The target is an oxidoreductase molybdopterin-binding domain-containing protein from Eubacterium.

Target sequence, possibly a single domain: MKIKTEDVSGAGLTTVCASFKKSRQAPENRKYTGVSFKRLAEYTGHSLSQESICVFKASDGFSIALTGEEAMDTEQCFIAVSEAGEALTLEAGKPYCMMLMLRDATSQRWCRYLDEVDIRE

Starting nanobody, numbered sequentially along the chain: QVQLQESGGGLVQAGGSLRLSCTTSGFSSSIAIMSWFRQAPGEEREFVGAILVRVDFTDYADSVKGRFTISRDNAKNTFYLQMNSLKTEDTAVYYCAASHNLSAAFNNEEDYKYWGQGTQVTVSS

Computed backbone of the complex, before any changes:
Amino acid sequence: MKIKTEDVSGAGLTTVCASFKKSRQAPENRKYTGVSFKRLAEYTGHSLSQESICVFKASDGFSIALTGEEAMDTEQCFIAVSEAGEALTLEAGKPYCMMLMLRDATSQRWCRYLDEVDIRE
Amino acid sequence: QVQLQESGGGLVQAGGSLRLSCTTSGFSSSIAIMSWFRQAPGEEREFVGAILVRVDFTDYADSVKGRFTISRDNAKNTFYLQMNSLKTEDTAVYYCAASHNLSAAFNNEEDYKYWGQGTQVTVSS
């Protein structure tokens, strides 16, 4: 499943506040605009179950796995296209998406430069 | 408590092949993810590849893609790293690492609680 900003925008944008924290740093609240991963998967015609394994892969080589249960939690797994009112763009101006775990105490599982999600049963 | 032991390291000529083993014991049936890391002298430890235990999924660092393959043998409680088309820059101590947490970041060594002692691989030209 390729992650594209146009699909996120087409799925119906919402805005959330999320607190991110690196280890030993004070939390920072920021506004993010995007959609839940569940809504994005539905919009793009991808199905998964609670027992699925979803591997979120960044273009910089970062990868992390979630169960389908956590990936489909609309209050947890969020795909953003903007941060603090600014579109997420690479240095060359190319847009990208970011995956947030909204209820995590830290941002260690957040996936910046999200490129694709590999869904395994 | 999980215990990991690497074996199979040695000296090999460039272009050759070598298979490393990581034998697991203790609560090894609850391992969610196993990864290989390597460290050359004077370098930081770097990610080589990972395998998810619950599904047939592997991922690799770009420097080893197409040359290295991770596999497992559940009957022997053993994970393997098959290294083909070896290069002198593959010379390093190779470590296996494991986590019970499925959501360990694949390439982040801090997310792995259990580590083997390492096995030396030396690739000569």
């Amino acid at each position: 499943m390729k992650i594209k900003t146009e699909d996120v925008s087409g799925a119906g944008l919402t805005t959330v506040c999320a607190s991110f924290k690196k280890s030993r740093q004070a939390p920072e609240n920021r506004k993010y605009t995007g959609v839940s991963f569940k809504r994005l998967a539905e919009y793009t015609g991808h199905s998964l179950s609670q027992e699925s394994i979803c591997v979120f892969k960044a273009s910089d080589g970062f990868s992390i796995a979630l169960t389908g249960e956590e990936a489909m939690d609309t209050e947890q797994c969020f795909i953003a296209v903007s941060e603090a009112g600014e579109a997420l763009t690479l240095e060359a101006g190319k847009p990208y998406c970011m995956m947030l775990m909204l209820r995590d105490a830290t941002s260690q599982r957040w996936c910046r430069y999200l490129d694709e999600v590999d869904i395994r049963e | 408590q999980v215990q990991l032991q690497e074996s199979g390291g040695g000296l090999v000529q460039a272009g050759g092949s070598l298979r490393l083993s990581c034998t697991t014991s203790g609560f090894s049936s609850s391992i969610a993810i196993m990864s290989w890391f390597r460290q050359a002298p004077g370098e930081e430890r770097e990610f080589v590849g990972a395998i998810l235990v619950r599904v047939d999924f592997t991922d690799y660092a770009d420097s080893v893609k197409g040359r290295f393959t991770i596999s497992r043998d559940n009957a022997k409680n053993t994970f393997y790293l098959q290294m083909n088309s070896l290069k002198t820059e593959d010379t390093a101590v190779y470590y296996c690492a494991a986590s019970h947490n499925l959501s360990a970041a694949f390439n982040n060594e801090e997310d792995y609680k259990y580590w083997g002692q390492g096995t030396q691989v030396t690739v000569s030209s």

All structures here were predicted, and each edit's effect on binding was computed from them rather than measured.

## Trial 1: V55L, L102F and F106Y

Three binder side chains were enlarged at once. In CDR2, V55 had rested against the target's I53 and R120. In CDR3, L102 had touched target A65, L66 and T67, while F106 lay against target V55, S63 and I64 and paired its backbone with that of S63.

The edits were predicted to destabilize the complex severely, and no reliable binding pose emerged. The added bulk may have crowded the interface, but no single edit could be blamed. The starting design remained the baseline.

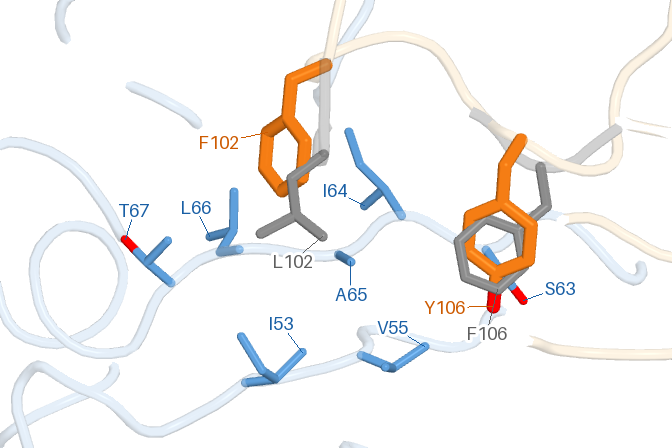
F106Y and L102F near target V55, S63, A65 and T67, with old side chains in gray, new ones in orange and target residues in blue. Throughout, dashed lines are the polar contacts of just the one model drawn; only those that persist from model to model count as bonds in the text.

## Trial 2: A104I

Isoleucine replaced A104 in CDR3, which had only grazed the target's S63 and I64. This was predicted to stabilize the complex, and A104I entered the baseline.

I104 still made only glancing contact, now with target A65 as well. Binder F106 gained contact with target A65 as binder L52 lost it, and binder S103 stopped leaning on target R109. The branched side chain may have helped by adjusting the loop's shape, since its own contacts explained little.

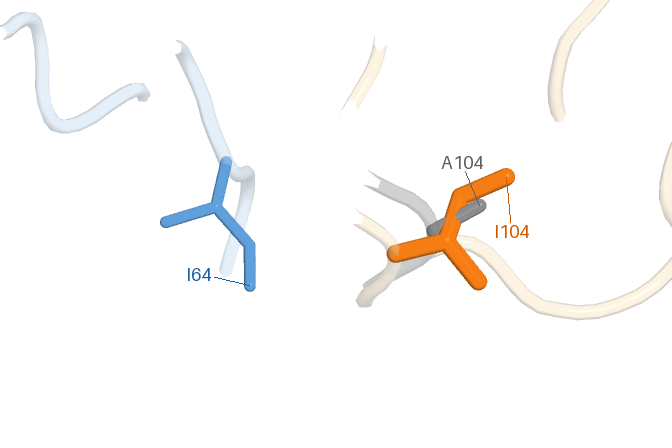
A104I beside target I64.

## Trial 3: S103N

S103 in CDR3 had hydrogen-bonded to the target's R109 and to the backbone of target A65. Exchanging its small hydroxyl for asparagine's amide was predicted to destabilize the complex greatly, so the baseline kept serine.

N103 touched target L66, bonded to the backbone of target T67 and reached target R109 through its own backbone. These plausible contacts did not explain so large a loss. The longer side chain may have fitted poorly with the loop as it then stood.

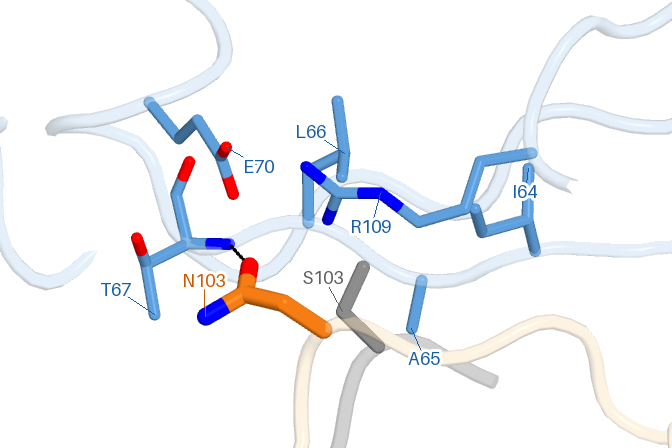
S103N among target A65, L66, T67 and R109.

## Trial 4: L102P, F106I and D111N

All three edits fell in CDR3. In the baseline, L102 touched target I53 and A65, and F106 covered target V55, S63, I64 and A65 while pairing with the S63 backbone. D111 had no lasting contact with the target. The combination was predicted to stabilize the complex and became the baseline.

P102 sat against target T67, and I106 kept the backbone pairing while touching target S63 and A65. N111 remained without a steady partner. The unedited binder S103 gave up its earlier bonds to target A65 and R109, settled against L66, and bonded to E70 and the T67 backbone. Proline restricts backbone motion and isoleucine favors extended conformations, so together they may have fitted the loop to the target's strand, though neither was tested alone.

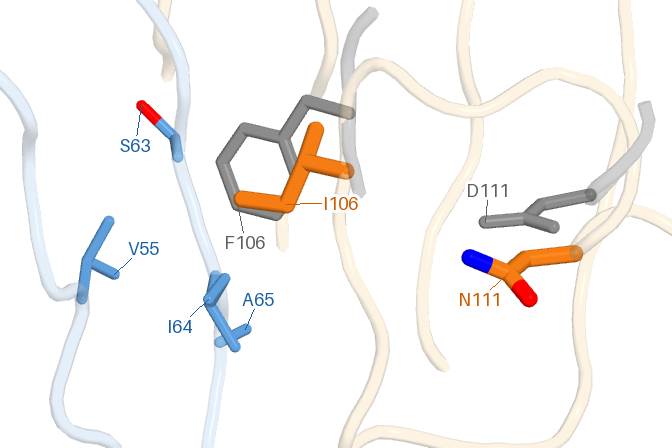
F106I and D111N, with target V55, S63, I64 and A65.

## Trial 5: F57Y, S103R and I104V

F57 in CDR2 had lain against target V55, D118 and R120. In CDR3, S103 had engaged target L66, T67, E70 and, through its backbone, R109, while I104 now paired backbone to backbone with target A65.

A large destabilization of the complex was predicted, and the edits were dropped. The nanobody could not be placed with confidence. Valine can make the same backbone bond as isoleucine, so a long arginine in serine's small space was a likelier cause, although unproven.

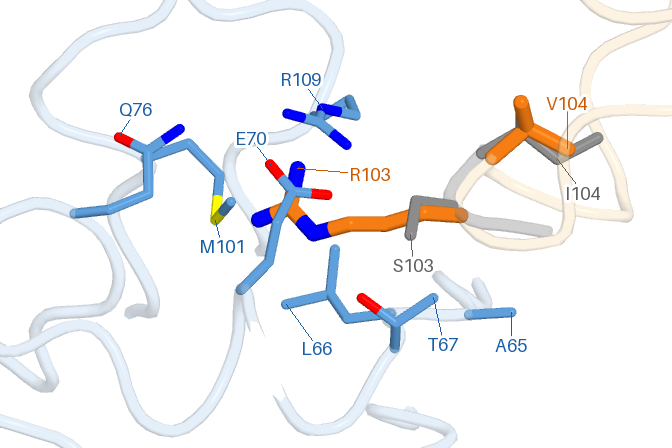
S103R and I104V laid onto the earlier design's pose, near target A65, T67, E70 and R109.

## Trial 6: F57Y

Here F57Y stood alone, adding a hydroxyl to the CDR2 ring that touched target V55, D118 and R120. The predicted stability of the complex was essentially unchanged, and the baseline kept phenylalanine.

Y57 preserved the ring contacts and added hydrogen bonds to target K57 and D118. Such bonds often gain little because they replace bonds to water. The result also suggested that tyrosine alone had not caused the loss in trial 5.

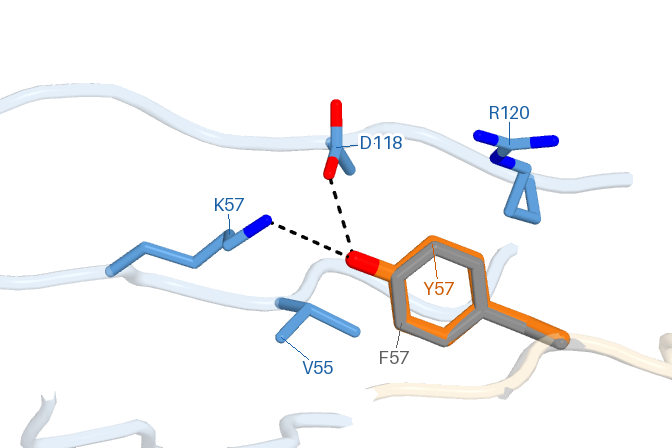
F57Y with target V55, K57, D118 and R120.

## Trial 7: D59Q, S103L and N107Q

These edits altered three hydrogen-bonding side chains. D59 in CDR2 had bonded to target S63. In CDR3, S103 had bonded to target E70 and the T67 backbone, and N107 to the backbone of target G61 and S63.

The set was predicted to destabilize the complex sharply and was discarded, leaving no dependable pose to inspect. Leucine cannot supply serine's side-chain bonds, and the longer glutamines may have overshot their partners, but these effects could not be separated.

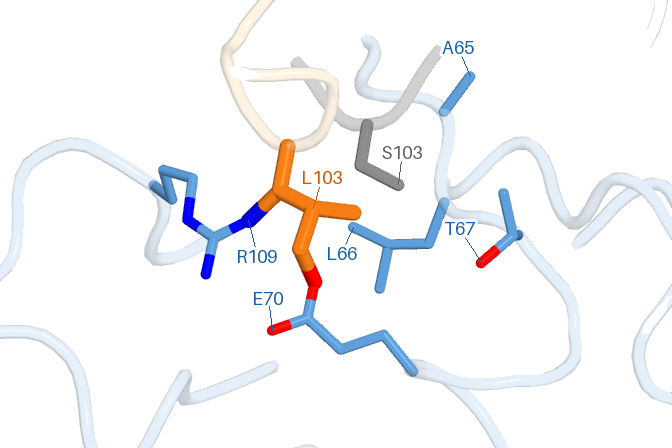
S103L near target L66, T67, E70 and R109.

## Trial 8: R54K, F57E and N107I

In CDR2, R54 had touched target E51 and bonded to its backbone, while F57 covered target V55, D118 and R120. N107 in CDR3 had bonded to the target backbone at G61 and S63.

The baseline stood, as these edits were predicted to destabilize the complex heavily. No trustworthy pose was found. Possible causes included placing a negative glutamate near target D118 and removing the amide that binder N107 had used for bonding.

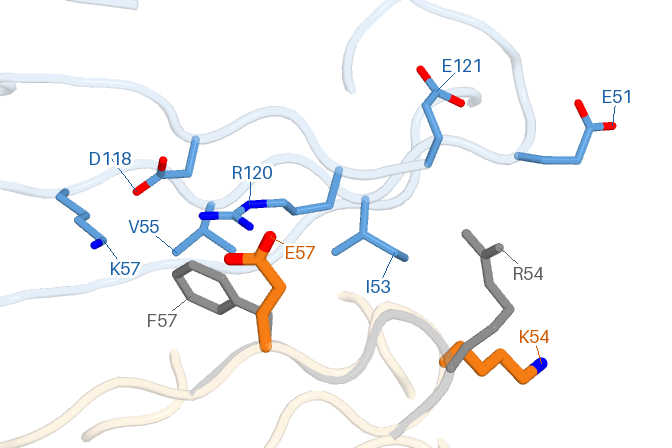
F57E and R54K laid onto the earlier design's pose, near target E51, V55, D118 and R120.

## Trial 9: F57L, I104V and N107D

This trial removed the CDR2 ring facing target V55, D118 and R120. In CDR3 it shortened I104, whose backbone paired with target A65, and put a charge at N107, the partner of target G61 and S63.

The predicted result was a strongly destabilized complex with no clear pose, and nothing was carried forward. Aspartate resembles asparagine in shape but normally cannot donate a side-chain hydrogen bond to a backbone carbonyl. That difference, or the loss of the flat ring, may have mattered.

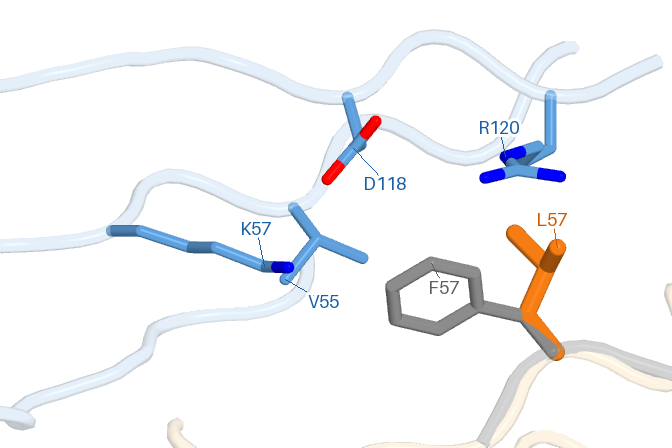
F57L laid onto the earlier design's pose, beside target V55, K57, D118 and R120.

## Trial 10: R54L

Leucine replaced R54, the CDR2 residue that lay against target E51 and bonded to its backbone. The edit was predicted to destabilize the complex, so arginine stayed.

L54 made no consistent contact with the target. Arginine's reach and hydrogen-bond donors probably suited this polar target loop, which a shorter hydrocarbon could not engage.

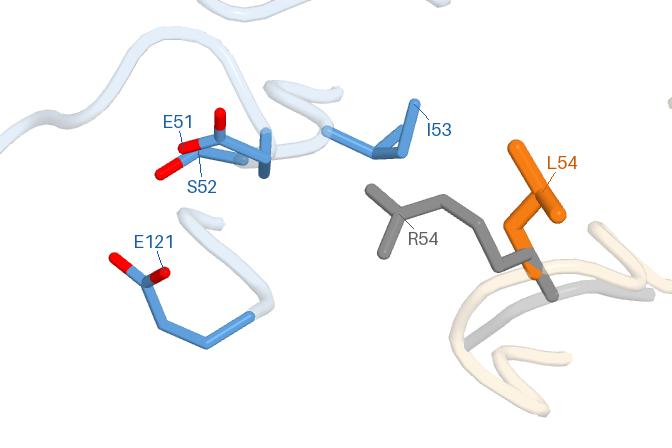
R54L near target E51, S52, I53 and E121.

## Trial 11: F57Y, S103Q and N107Q

Tyrosine again replaced the CDR2 ring beside target V55, D118 and R120. In CDR3, glutamine replaced both S103, which engaged target L66, T67, E70 and R109, and N107, which bonded to target G61 and S63. Together they were predicted to destabilize the complex greatly and were not kept.

Yet the model was rich in contacts. Y57 bonded to target K57, and Q103 touched target L66, T67 and E70 while bonding to T67 and R109. Q107 kept the backbone bonds, touched target F62 and bonded further to S63, and binder R54 reached the backbone of target E121. These contacts did not explain the loss, although accommodating the longer glutamines may have strained CDR3.

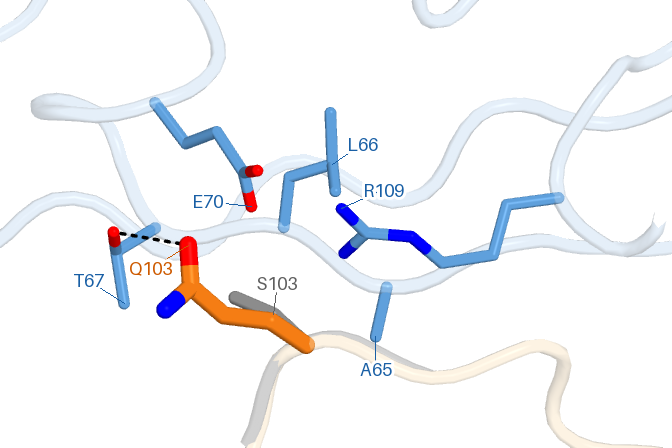
S103Q among target L66, T67, E70 and R109.

## Trial 12: F57S, P102R and S103R

Serine replaced the CDR2 ring against target V55, D118 and R120. Arginines replaced CDR3's P102, which touched target T67, and S103, which engaged target L66, T67, E70 and R109.

Severe destabilization of the complex was predicted, and the baseline was unchanged. With the pose uncertain, any explanation was tentative: the ring was gone, and bulky positive side chains had been introduced near the target's positive R109.

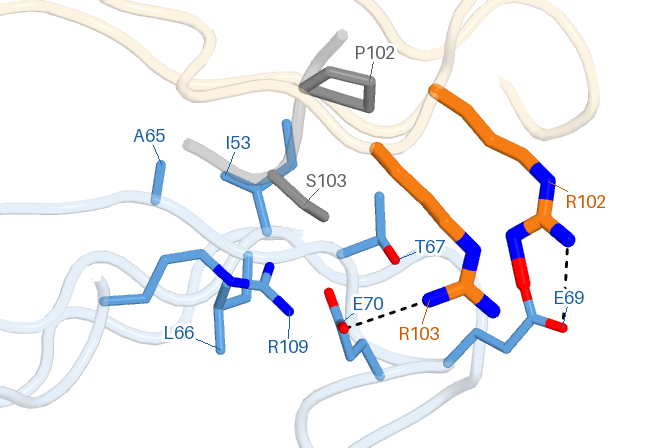
S103R and P102R near target T67, E69, E70 and R109.

## Trial 13: F57R

The only edit put arginine in place of CDR2's F57, next to target V55, D118 and R120. It was predicted to destabilize the complex drastically and was rejected.

No convincing pose remained. Although target D118 offered an opposite charge, target K57 and R120 flanked the site, so repulsion may have compounded the loss of the ring.

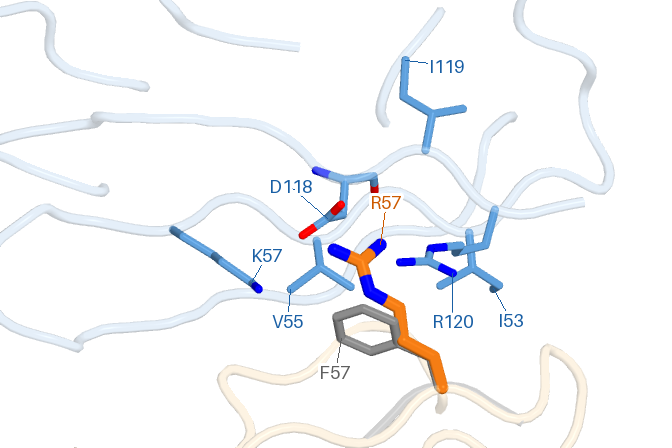
F57R laid onto the earlier design's pose, among target V55, K57, D118 and R120.

## Trial 14: F57G

Glycine removed the same CDR2 side chain entirely from target V55, D118 and R120. This was predicted to destabilize the complex, though less than arginine had, and the baseline kept F57.

G57 only brushed target R120. Binder V55 gained contact with target E121, the backbone of binder T58 bonded to target R120, and binder D59 formed a salt bridge with target K57. Binder R54 lost its bond to target E51. The new contacts may have partly offset the missing ring.

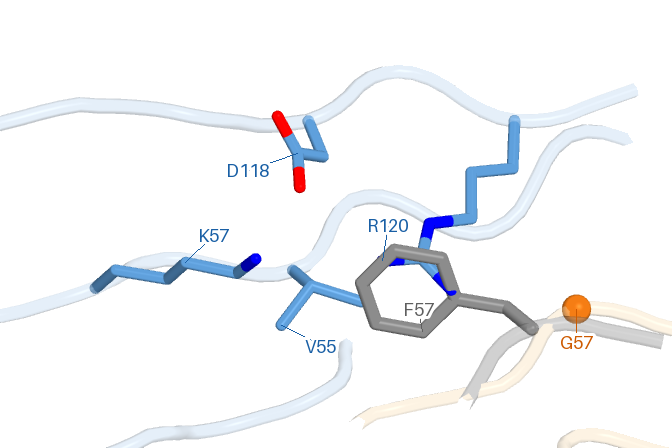
F57G with target V55, K57, D118 and R120.

## Trial 15: F57Y, S103N and N108L

F57 in CDR2 had touched target V55, D118 and R120, and S103 in CDR3 had engaged target L66, T67, E70 and R109. N108, also in CDR3, had no steady partner. The three edits were predicted to stabilize the complex, and all joined the baseline.

Y57 again added bonds to target K57 and D118. N103 lacked serine's bond to target E70 but kept its other contacts and bonded further to T67. L108 settled against target F62 and Q108.

Leucine against an aromatic ring was a plausible source of the gain, especially as F57Y alone had been neutral, but N108L was never isolated. S103N had been very costly in trial 3, before the edits at binder positions 102, 106 and 111, so its effect may have depended on the surrounding loop.

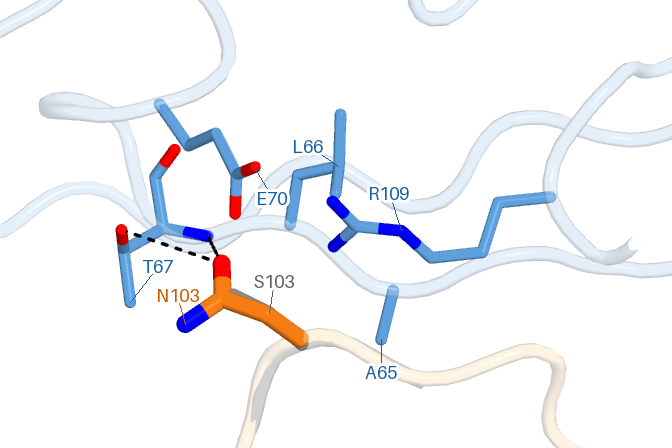
S103N beside target L66, T67, E70 and R109.

## Trial 16: Y57D, A105Y and N107M

Y57 in CDR2 had covered target V55, D118 and R120 and bonded to K57 and D118. In CDR3, A105 and N107 both touched target F62, and N107 bonded to the backbone of target G61 and S63.

The edits were predicted to destabilize the complex profoundly and were set aside. No pose could be trusted. The lost ring, the lost amide and crowding by tyrosine near target F62 could each have contributed.

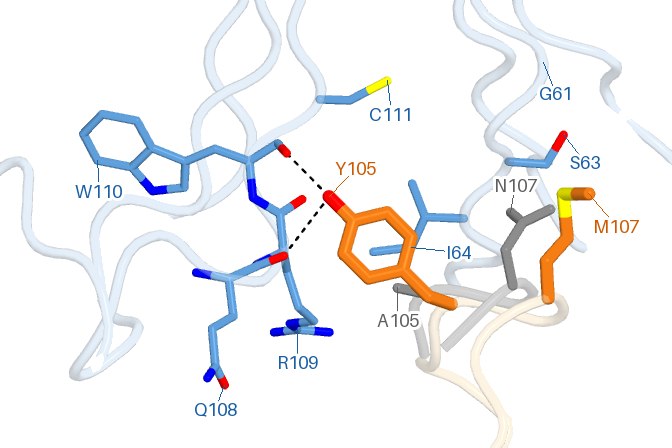
A105Y and N107M near target G61, S63, Q108 and R109.

## The resulting design

The best design came from trial 15 and carried F57Y, L102P, S103N, A104I, F106I, N108L and D111N. Its interface was modelled with confidence, and its complex was predicted to be far more stable than the starting one.

Final sequence: QVQLQESGGGLVQAGGSLRLSCTTSGFSSSIAIMSWFRQAPGEEREFVGAILVRVDYTDYADSVKGRFTISRDNAKNTFYLQMNSLKTEDTAVYYCAASHNPNIAINLEENYKYWGQGTQVTVSS

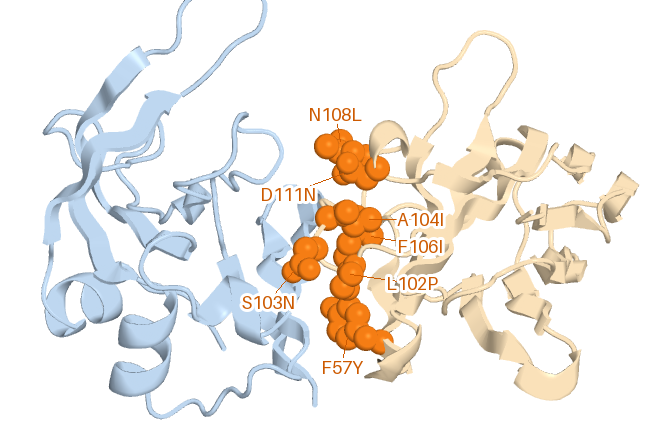
The whole final complex, with the target in pale blue, the binder in pale orange and side chains that differ from the start as orange spheres.

## What this target wants from a binder

The predictions favored a CDR3 running along the target from G61 to T67, with the backbones of binder I104 and I106 paired to target A65 and S63. Compact residues surrounded this pairing: proline at binder 102, serine or context-dependent asparagine at 103, alanine at 105 and asparagine at 107. In the best design, binder L108 added nonpolar contact with target F62, and binder N111 bonded to target Q108.

In CDR2, they favored phenylalanine or tyrosine at binder 57, over target V55, D118 and R120, and arginine at 54, reaching the target backbone at E51 and E121. Binder V55 and D59 supplied supporting contacts but were never edited alone.

The predictions argued most directly against arginine or glycine at binder 57 and leucine at 54. Every variant with arginine, leucine or glutamine at 103, or with N107 replaced, was also predicted to destabilize the complex greatly, although those edits always came with others.